# Antibody substitutions against a Moraxella phage tail assembly chaperone

The target was the phage tail assembly chaperone protein (E, or 41 or 14) from Moraxella cuniculi DSM 21768.

Target sequence: MSKFTRDTLLKAIAKPAKPKQVTVGDQSFYIRKISVKEQSELAKLNDGKDADVFQGVANLALVGLSDEDGNQLLTTDDLDAVLQMPVEMLFGLADQINHFNGFNKTVETAEKN

Starting antibody Fv, with heavy (HC) and light (LC) chains each numbered sequentially: VH: EVQLLESGGDLIQPGGSLRLSCAASGVTFNLFSMSWVRQAPGKGLEWVSIISMSGSTYYADSVKGRFTISRDNSKNTLYLQMHSLRAEDTAVYYCARNDYFGSMDVWGKGTTVTVSS VL: DIVMTQSPSFLSASVGDRVTITCRASQGILRLLAWYQQKPGKAPKLLIQAASSLQSGVPSRFSGSGSGTEFTLTISSLQPEDFATYYCQQSYKYPLTFGQGTKVEIK

Modelled complex:
Amino acid sequence: MSKFTRDTLLKAIAKPAKPKQVTVGDQSFYIRKISVKEQSELAKLNDGKDADVFQGVANLALVGLSDEDGNQLLTTDDLDAVLQMPVEMLFGLADQINHFNGFNKTVETAEKN
Amino acid sequence: EVQLLESGGDLIQPGGSLRLSCAASGVTFNLFSMSWVRQAPGKGLEWVSIISMSGSTYYADSVKGRFTISRDNSKNTLYLQMHSLRAEDTAVYYCARNDYFGSMDVWGKGTTVTVSS
Amino acid sequence: DIVMTQSPSFLSASVGDRVTITCRASQGILRLLAWYQQKPGKAPKLLIQAASSLQSGVPSRFSGSGSGTEFTLTISSLQPEDFATYYCQQSYKYPLTFGQGTKVEIK
Repeated sequence: MSKFTRDTLLKAIAKPAKPKQVTVGDQSFYIRKISVKEQSELAKLNDGKDADVFQGVANLALVGLSDEDGNQLLTTDDLDAVLQMPVEMLFGLADQINHFNGFNKTVETAEKN
Repeated sequence: EVQLLESGGDLIQPGGSLRLSCAASGVTFNLFSMSWVRQAPGKGLEWVSIISMSGSTYYADSVKGRFTISRDNSKNTLYLQMHSLRAEDTAVYYCARNDYFGSMDVWGKGTTVTVSS
Repeated sequence: DIVMTQSPSFLSASVGDRVTITCRASQGILRLLAWYQQKPGKAPKLLIQAASSLQSGVPSRFSGSGSGTEFTLTISSLQPEDFATYYCQQSYKYPLTFGQGTKVEIK
């Protein structure tokens, strides 16, 4: 059992969380946990265009889609491709990412076991 | 675990001014848009205003030019500055956090504004 | 402005009933529709986002469906705690707008 050190902690927290495989419609995707840094980047992505909620949904998919190793799959250069997805698929993916990351938690939810 | 608590509601005369505050507790206040929503006695919900993470603002036509929404991310606080108040502004005012779908997933308890002579 | 019209405005039902509330948007809003429950003297509570996605902690008897202009909220077996007013809300375009509400009362 290795001792807890700064280096072992930093290696542990740098390791990507295990992605989750989801099915939306008849297609499979991997989705990922979004780090604190990436949440900050997502806020910046959502910032430049006033209140375009649909683009905000697309940006959530951009950040949250994963390869099978937990690394981010897409970049902002892929936004147009994401916007061409069927509505049901894009919203399904965004919803799964939202739930996997716990972004839909509330005070009342936090009080449950 | 986000909690929202409004304050500043009061009884005020028409033409008066009032500033509402909404204190947020939680780790990510600055990562979400925030709204004010009001409800007149016995009436439905009316969206009043939203402010984005960067400070871009939008208003319902009924309050445009009279109300100003703002946020102070360092204090995790949302504000609604109200001027030229009218009787029809009488309502419970809620602050709410907007999620990525534009839904309001966290609501405060509300603060009551009464505008009467 | 996008007008959200709920039907019915009032509904009387018994415990155990299946309840359906409809919400119609005056233009297409994709799936950018939320449902809220509000009890007297309380703040609204988000039940469903993105037309059909149930919030954490909301009982599975609640469900939502629809896309474009027509949406439904269904309560499969009404419980005593479900007597409340329900609102739909679109987030496709500013100003954000709510339906007029549907009050569900005990028969």

All structures and binding effects described here came from computation, not experiment.

## Round 1

HC L31Y + LC S53D changed a leucine resting on target Q39 and S40 and a serine hydrogen-bonded to target D95. Predicted affinity fell sharply, and no reliable complex emerged. Placing an aspartate beside D95 may have turned a hydrogen bond into repulsion.

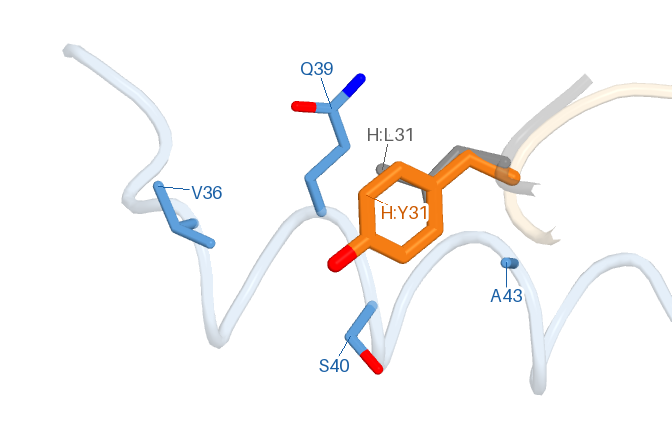
HC L31Y near target Q39 and S40, with the old side chain gray, the new one orange and target residues blue. Each close-up shows one of several predicted models, with close polar atoms joined by dashes; a bond that most other predictions lack is treated as absent in the text.

## Round 2

HC Y58L + HC G102P + LC L30I + LC L32Q altered residues touching, respectively, target A51, V53 (faintly), F54, and V53 with F91. Predicted affinity dropped steeply, leaving the binding mode uncertain. A polar glutamine on a hydrophobic patch, or a proline constraining CDR-H3, could have been responsible.

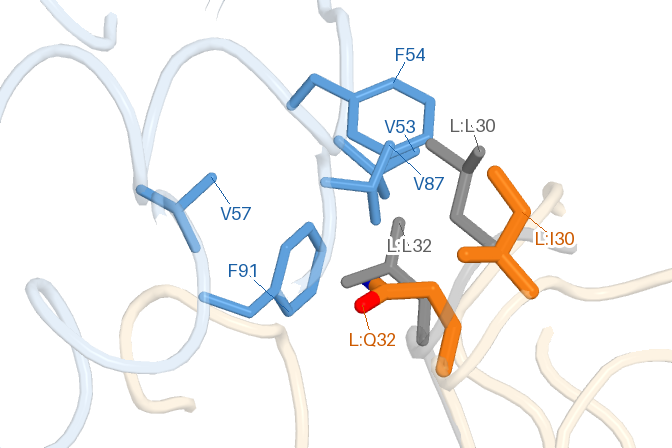
LC L32Q and LC L30I near target V53, F54 and F91.

## Round 3

HC F101Y + LC L32D replaced two neighbors of target F91; the phenylalanine also met target V57, A94 and N98, and the leucine V53. A large fall in predicted affinity followed, with no dependable structure. Both substitutions brought polar groups to a greasy surface, where shedding water was probably costly.

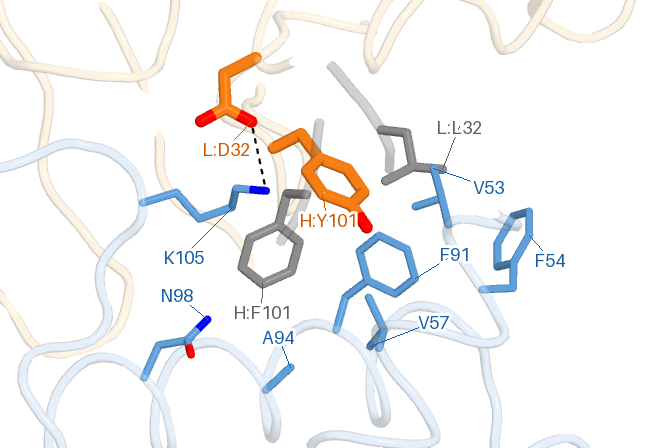
HC F101Y and LC L32D near target V53, V57 and F91.

## Round 4

In HC L31T + HC M53I + HC Y100W + LC S91W, the tyrosine had lain against target L42, L60 and F103, the leucine against Q39 and S40, and the methionine against A43; the serine grazed V53. Predicted affinity fell far, and the antibody could not be placed reliably. The tryptophans may have crowded the interface.

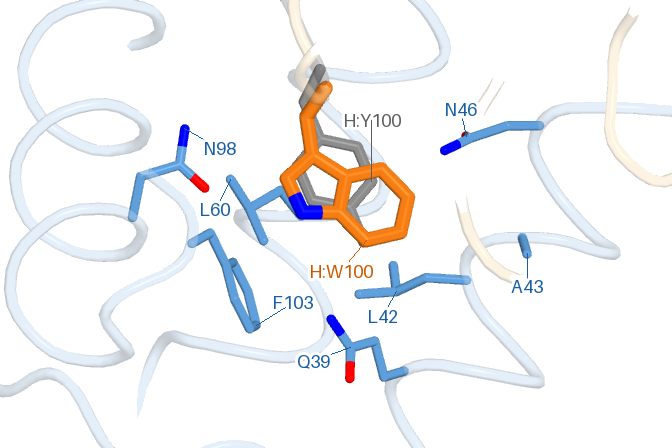
HC Y100W near target L42, L60 and F103.

## Round 5

HC R97K + LC L32F + LC S53G + LC Y94L changed, in order, a faint contact with target F103, packing on V53 and F91, the hydrogen bond to D95, and packing on A51. Predicted affinity fell. LC F32 additionally reached target F54 and V57, but LC G53 lost the hydrogen bond, and HC K97 and LC L94 found no steady partners. Those losses perhaps outweighed the added packing.

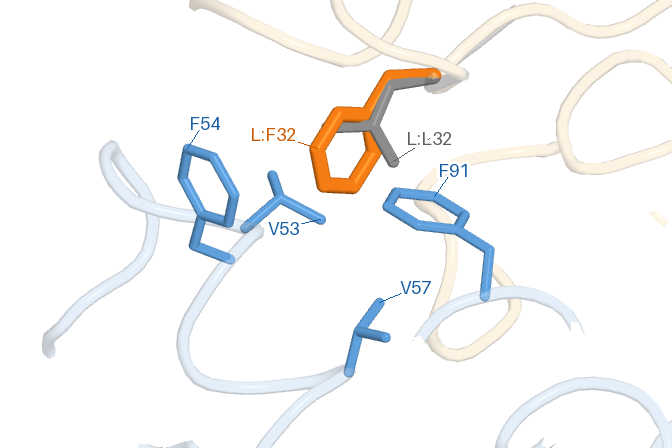
LC L32F near target V53, F54, V57 and F91.

## Round 6

HC Y100V + LC S56A replaced the ring against target L42, L60 and F103 and a serine touching target T109. The result was a steep decline in predicted affinity and no trustworthy complex. Valine may have given up the ring's packing without offering a polar contact in return.

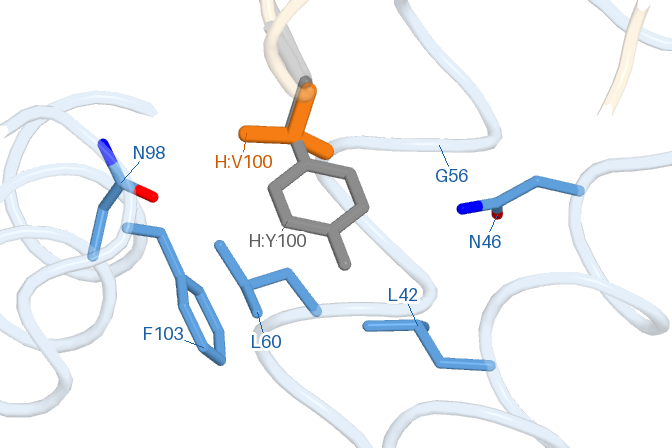
HC Y100V near target L42, L60 and F103.

## Round 7

HC F32Y + HC Y58K changed a phenylalanine with no steady partner and the tyrosine on target A51. Predicted affinity rose, and this variant became the baseline. HC Y32 brushed target F103, LC K45 met target E108, and HC K58 held no lasting contact. These changes explained little, though lysine may have suited the acidic target loop carrying D50.

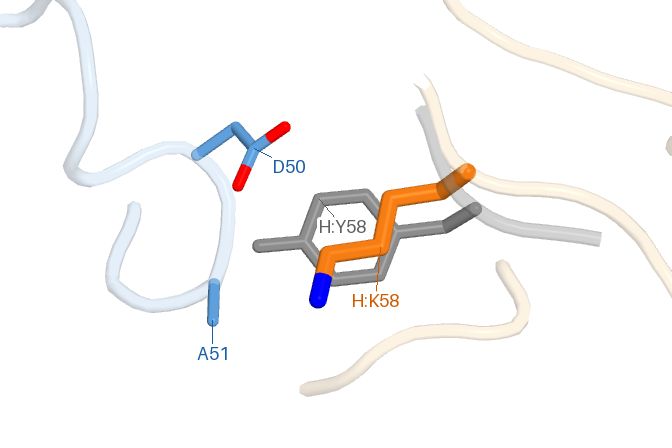
HC Y58K near target D50 and A51.

## Round 8

HC M53L + LC Q55S replaced the methionine on target A43 and a glutamine hydrogen-bonded to the backbone of target N104. Predicted affinity held about level, so the baseline stayed. Leucine preserved the packing, while serine only skimmed target N104 and T106, suggesting that the lost bond mattered little.

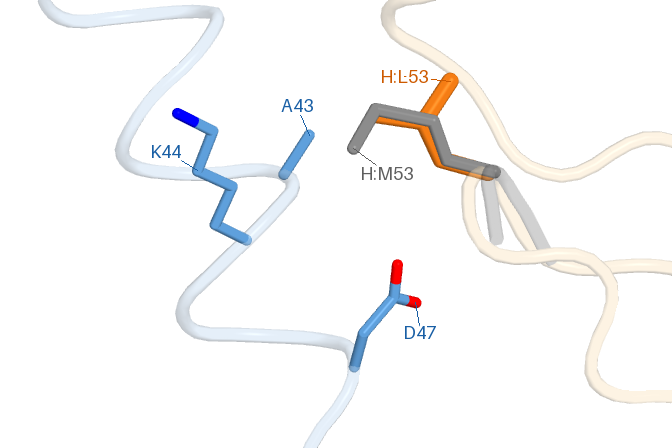
HC M53L near target A43, K44 and D47.

## Round 9

LC L54I + LC S56G altered a leucine whose backbone bonded to target H99 and a serine hydrogen-bonded to target N104 and T109. Predicted affinity hardly moved, and neither substitution was kept. Isoleucine retained the H99 bond and glycine bonded to N104 backbone to backbone, so these side chains seemed dispensable.

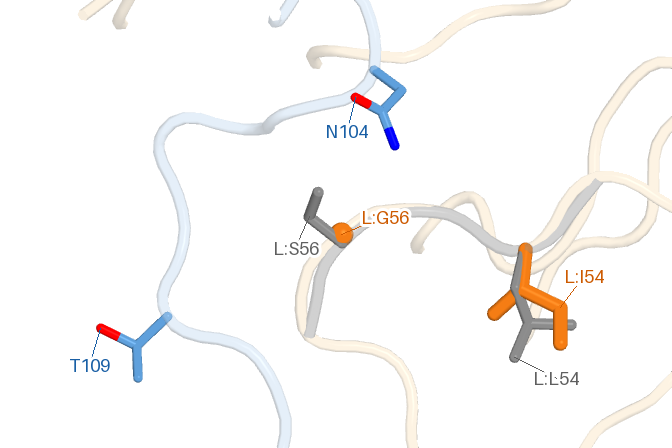
LC S56G and LC L54I near target N104 and T109.

## Round 10

HC S52L + HC S54A + HC Y100N + LC R31L removed two serines bonded to target D47, the ring on L42, L60 and F103, and an arginine that lay on V87, E88 and F91 and formed a salt bridge with E88. Predicted affinity rose, and all four entered the baseline.

HC N100 still touched target L60 and now hydrogen-bonded to N98, while LC L31 kept the arginine's packing partners. HC A54 rested on target D47, HC L52 grazed it, and HC S56 took over hydrogen bonding to it. HC Y32 and HC R97 gained bonds to the target backbone at F103 and K105, respectively. The smaller asparagine may have let that loop settle closer, but no substitution could be credited alone.

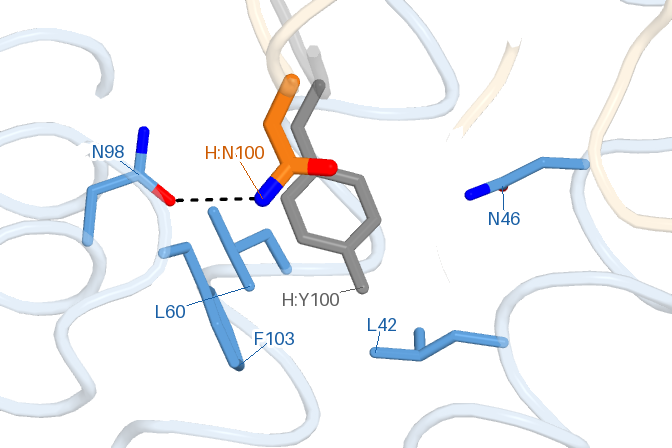
HC Y100N near target L60, N98 and F103.

## Round 11

LC L31H + LC S91G changed the leucine on target V87, E88 and F91 and the serine grazing V53. Predicted affinity fell markedly. Both new residues kept the same partners, so the contacts did not explain the loss; glycine may have loosened CDR-L3.

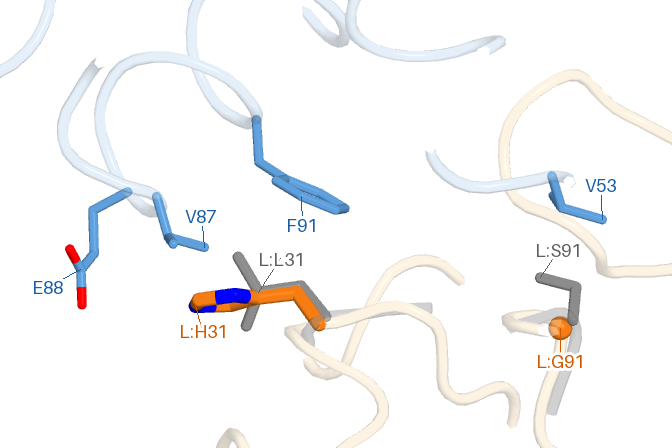
LC L31H and LC S91G near target V53, V87, E88 and F91.

## Round 12

HC L31Y + LC Y94L replaced the leucine on target Q39 and a tyrosine lightly touching target A51 and V53. Predicted affinity ended far below the baseline. HC Y31 also reached target V36, but LC L94 only brushed A51, and HC Y32 lost its bond to target F103. Changing HC L31 may have disturbed its neighbor.

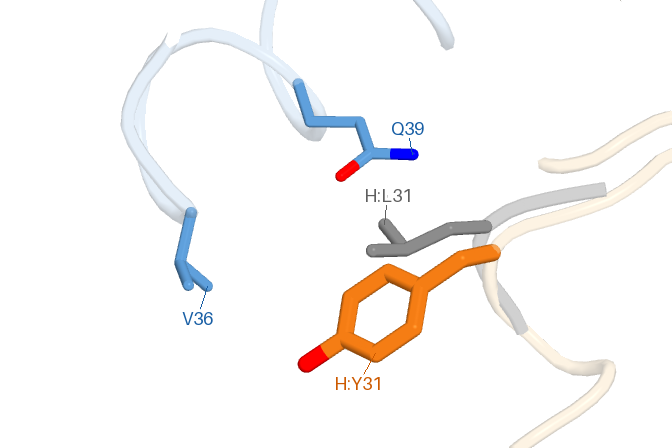
HC L31Y near target V36 and Q39.

## Round 13

HC L31G + LC L32W exchanged the leucine on target Q39 and the one on target V53, F54 and F91. Predicted affinity plunged, and no convincing arrangement was found. Glycine removed a packing side chain, while tryptophan was perhaps too large for its site.

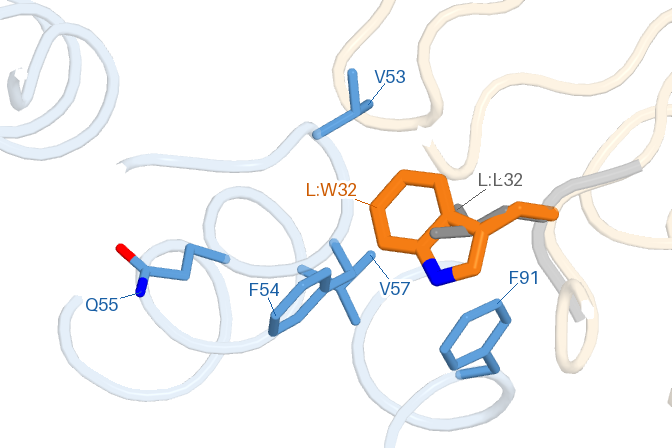
LC L32W near target V53, F54 and F91.

## Round 14

HC L52H + HC S56D + HC N100D + LC L32P changed a leucine skimming target N46, D47 and A51, the hydrogen-bond partners of D47 and N98, and the leucine on V53, F54 and F91. Predicted affinity fell heavily, with the complex left unresolved. Plausible causes included repulsion from target D47, a buried charge near L60, and proline distorting CDR-L1.

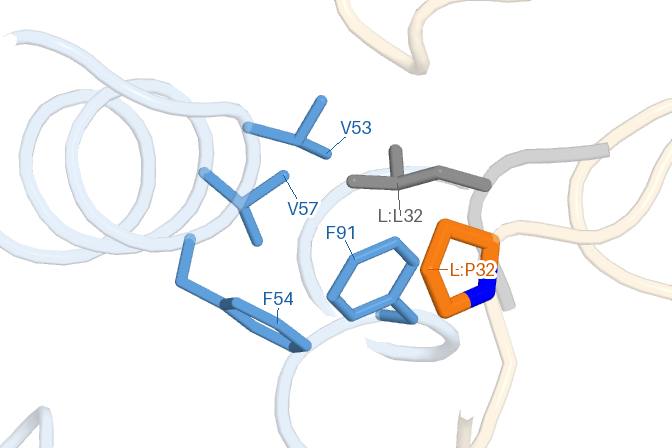
LC L32P near target V53, F54 and F91.

## Round 15

HC L31D + HC R97L replaced the leucine on target Q39 and the arginine bonded to the backbone of target K105. Predicted affinity declined. Neither new residue held a steady contact, and HC Y32 lost its bond to target F103, though it now touched K105. A looser hold on that loop was a likely cause.

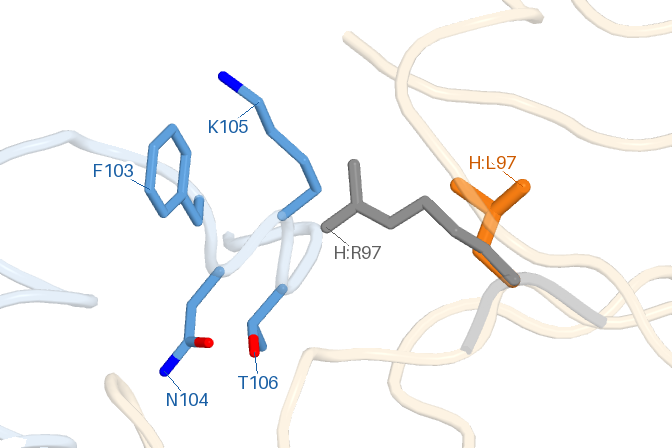
HC R97L near target F103, N104 and K105.

## Round 16

HC K58R + LC L31Y changed a lysine, by then bonded to the backbone of target K49, and the leucine on target V87, E88 and F91. Predicted affinity was essentially unchanged, and the baseline stood. Arginine bonded to the backbone of both G48 and K49, and tyrosine kept the leucine's partners. Both appeared to be workable equivalents.

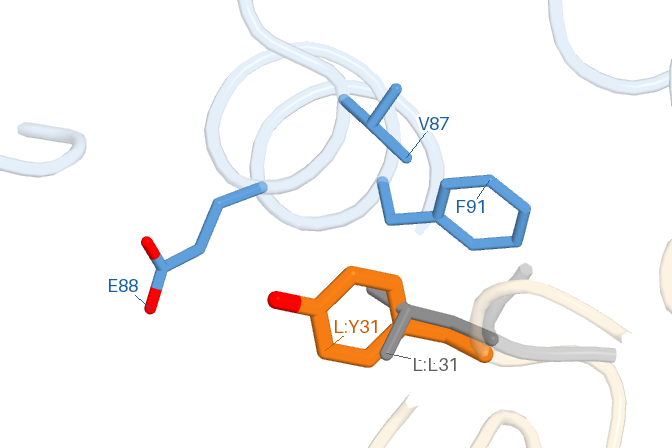
LC L31Y near target V87, E88 and F91.

## Round 17

HC S33D + LC L96F altered two residues lacking steady target contacts. Predicted affinity rose, and both joined the baseline. LC F96 reached target V53, HC A54 met target A43, and LC Q49 gained a hydrogen bond to target D95. The ring plausibly extended the hydrophobic contact, although an indirect effect of HC D33, which still had no steady partner, remained possible.

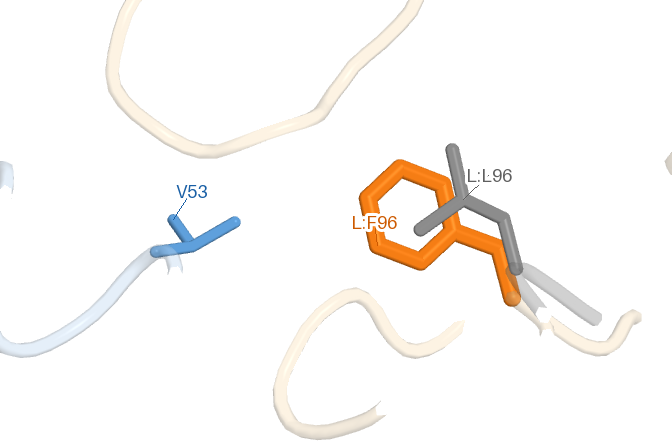
LC L96F near target V53.

## Round 18

HC Y32N + HC F101V + LC S91E + LC Y94D replaced the tyrosine bonded to target F103, the ring on V57, F91, A94 and D95, and two residues grazing V53, with LC Y94 also near A51. Predicted affinity fell drastically, and no credible complex formed. Lost aromatic packing and new acids near an acidic target loop probably both hurt.

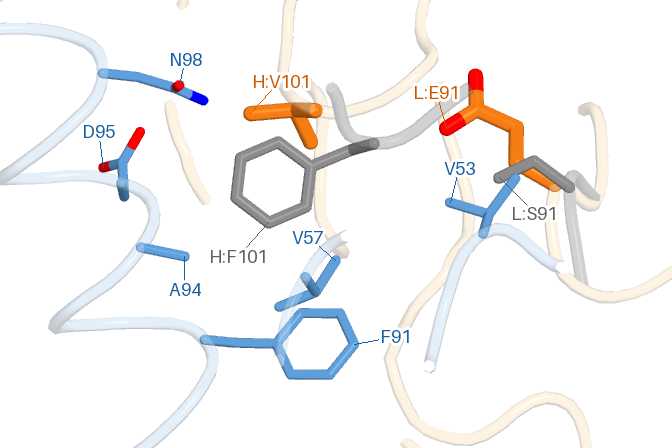
HC F101V and LC S91E, laid onto the earlier design's pose, near target V53, V57 and F91.

## What the predictions favored

The best design came from round 17 and carried HC F32Y + HC S33D + HC S52L + HC S54A + HC Y58K + HC Y100N + LC R31L + LC L96F. Its modelled interface was confident, and its predicted affinity far exceeded that of the start.

Final sequence: VH: EVQLLESGGDLIQPGGSLRLSCAASGVTFNLYDMSWVRQAPGKGLEWVSIILMAGSTKYADSVKGRFTISRDNSKNTLYLQMHSLRAEDTAVYYCARNDNFGSMDVWGKGTTVTVSS VL: DIVMTQSPSFLSASVGDRVTITCRASQGILLLLAWYQQKPGKAPKLLIQAASSLQSGVPSRFSGSGSGTEFTLTISSLQPEDFATYYCQQSYKYPFTFGQGTKVEIK

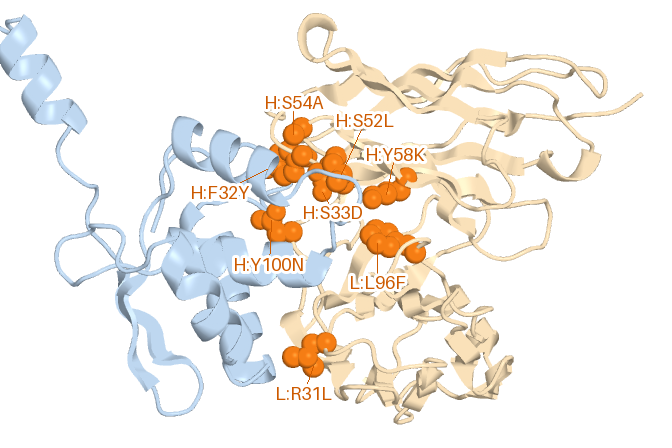
The final complex, with the target pale blue, the binder pale orange and side chains differing from the start as orange spheres.

The predictions favored hydrophobic cover over target V53, F54, V57, V87 and F91: phenylalanine at HC 101 and LC 96, and leucine at LC 30, 31 and 32, with tyrosine tolerated at LC 31. Around this patch they favored hydrogen-bond donors. HC N100 met target N98, LC Q49 and LC S53 met D95, and HC S56 met D47. HC K58 held the target backbone at G48 and K49, while HC Y32 and HC R97 held it at F103 and K105.

Every variant replacing HC L31, HC F101 or LC L32 lost predicted affinity, as did those placing acids opposite target D47 or D95, or tryptophan or valine at HC 100. Since substitutions always came in groups, these were patterns to avoid rather than isolated effects.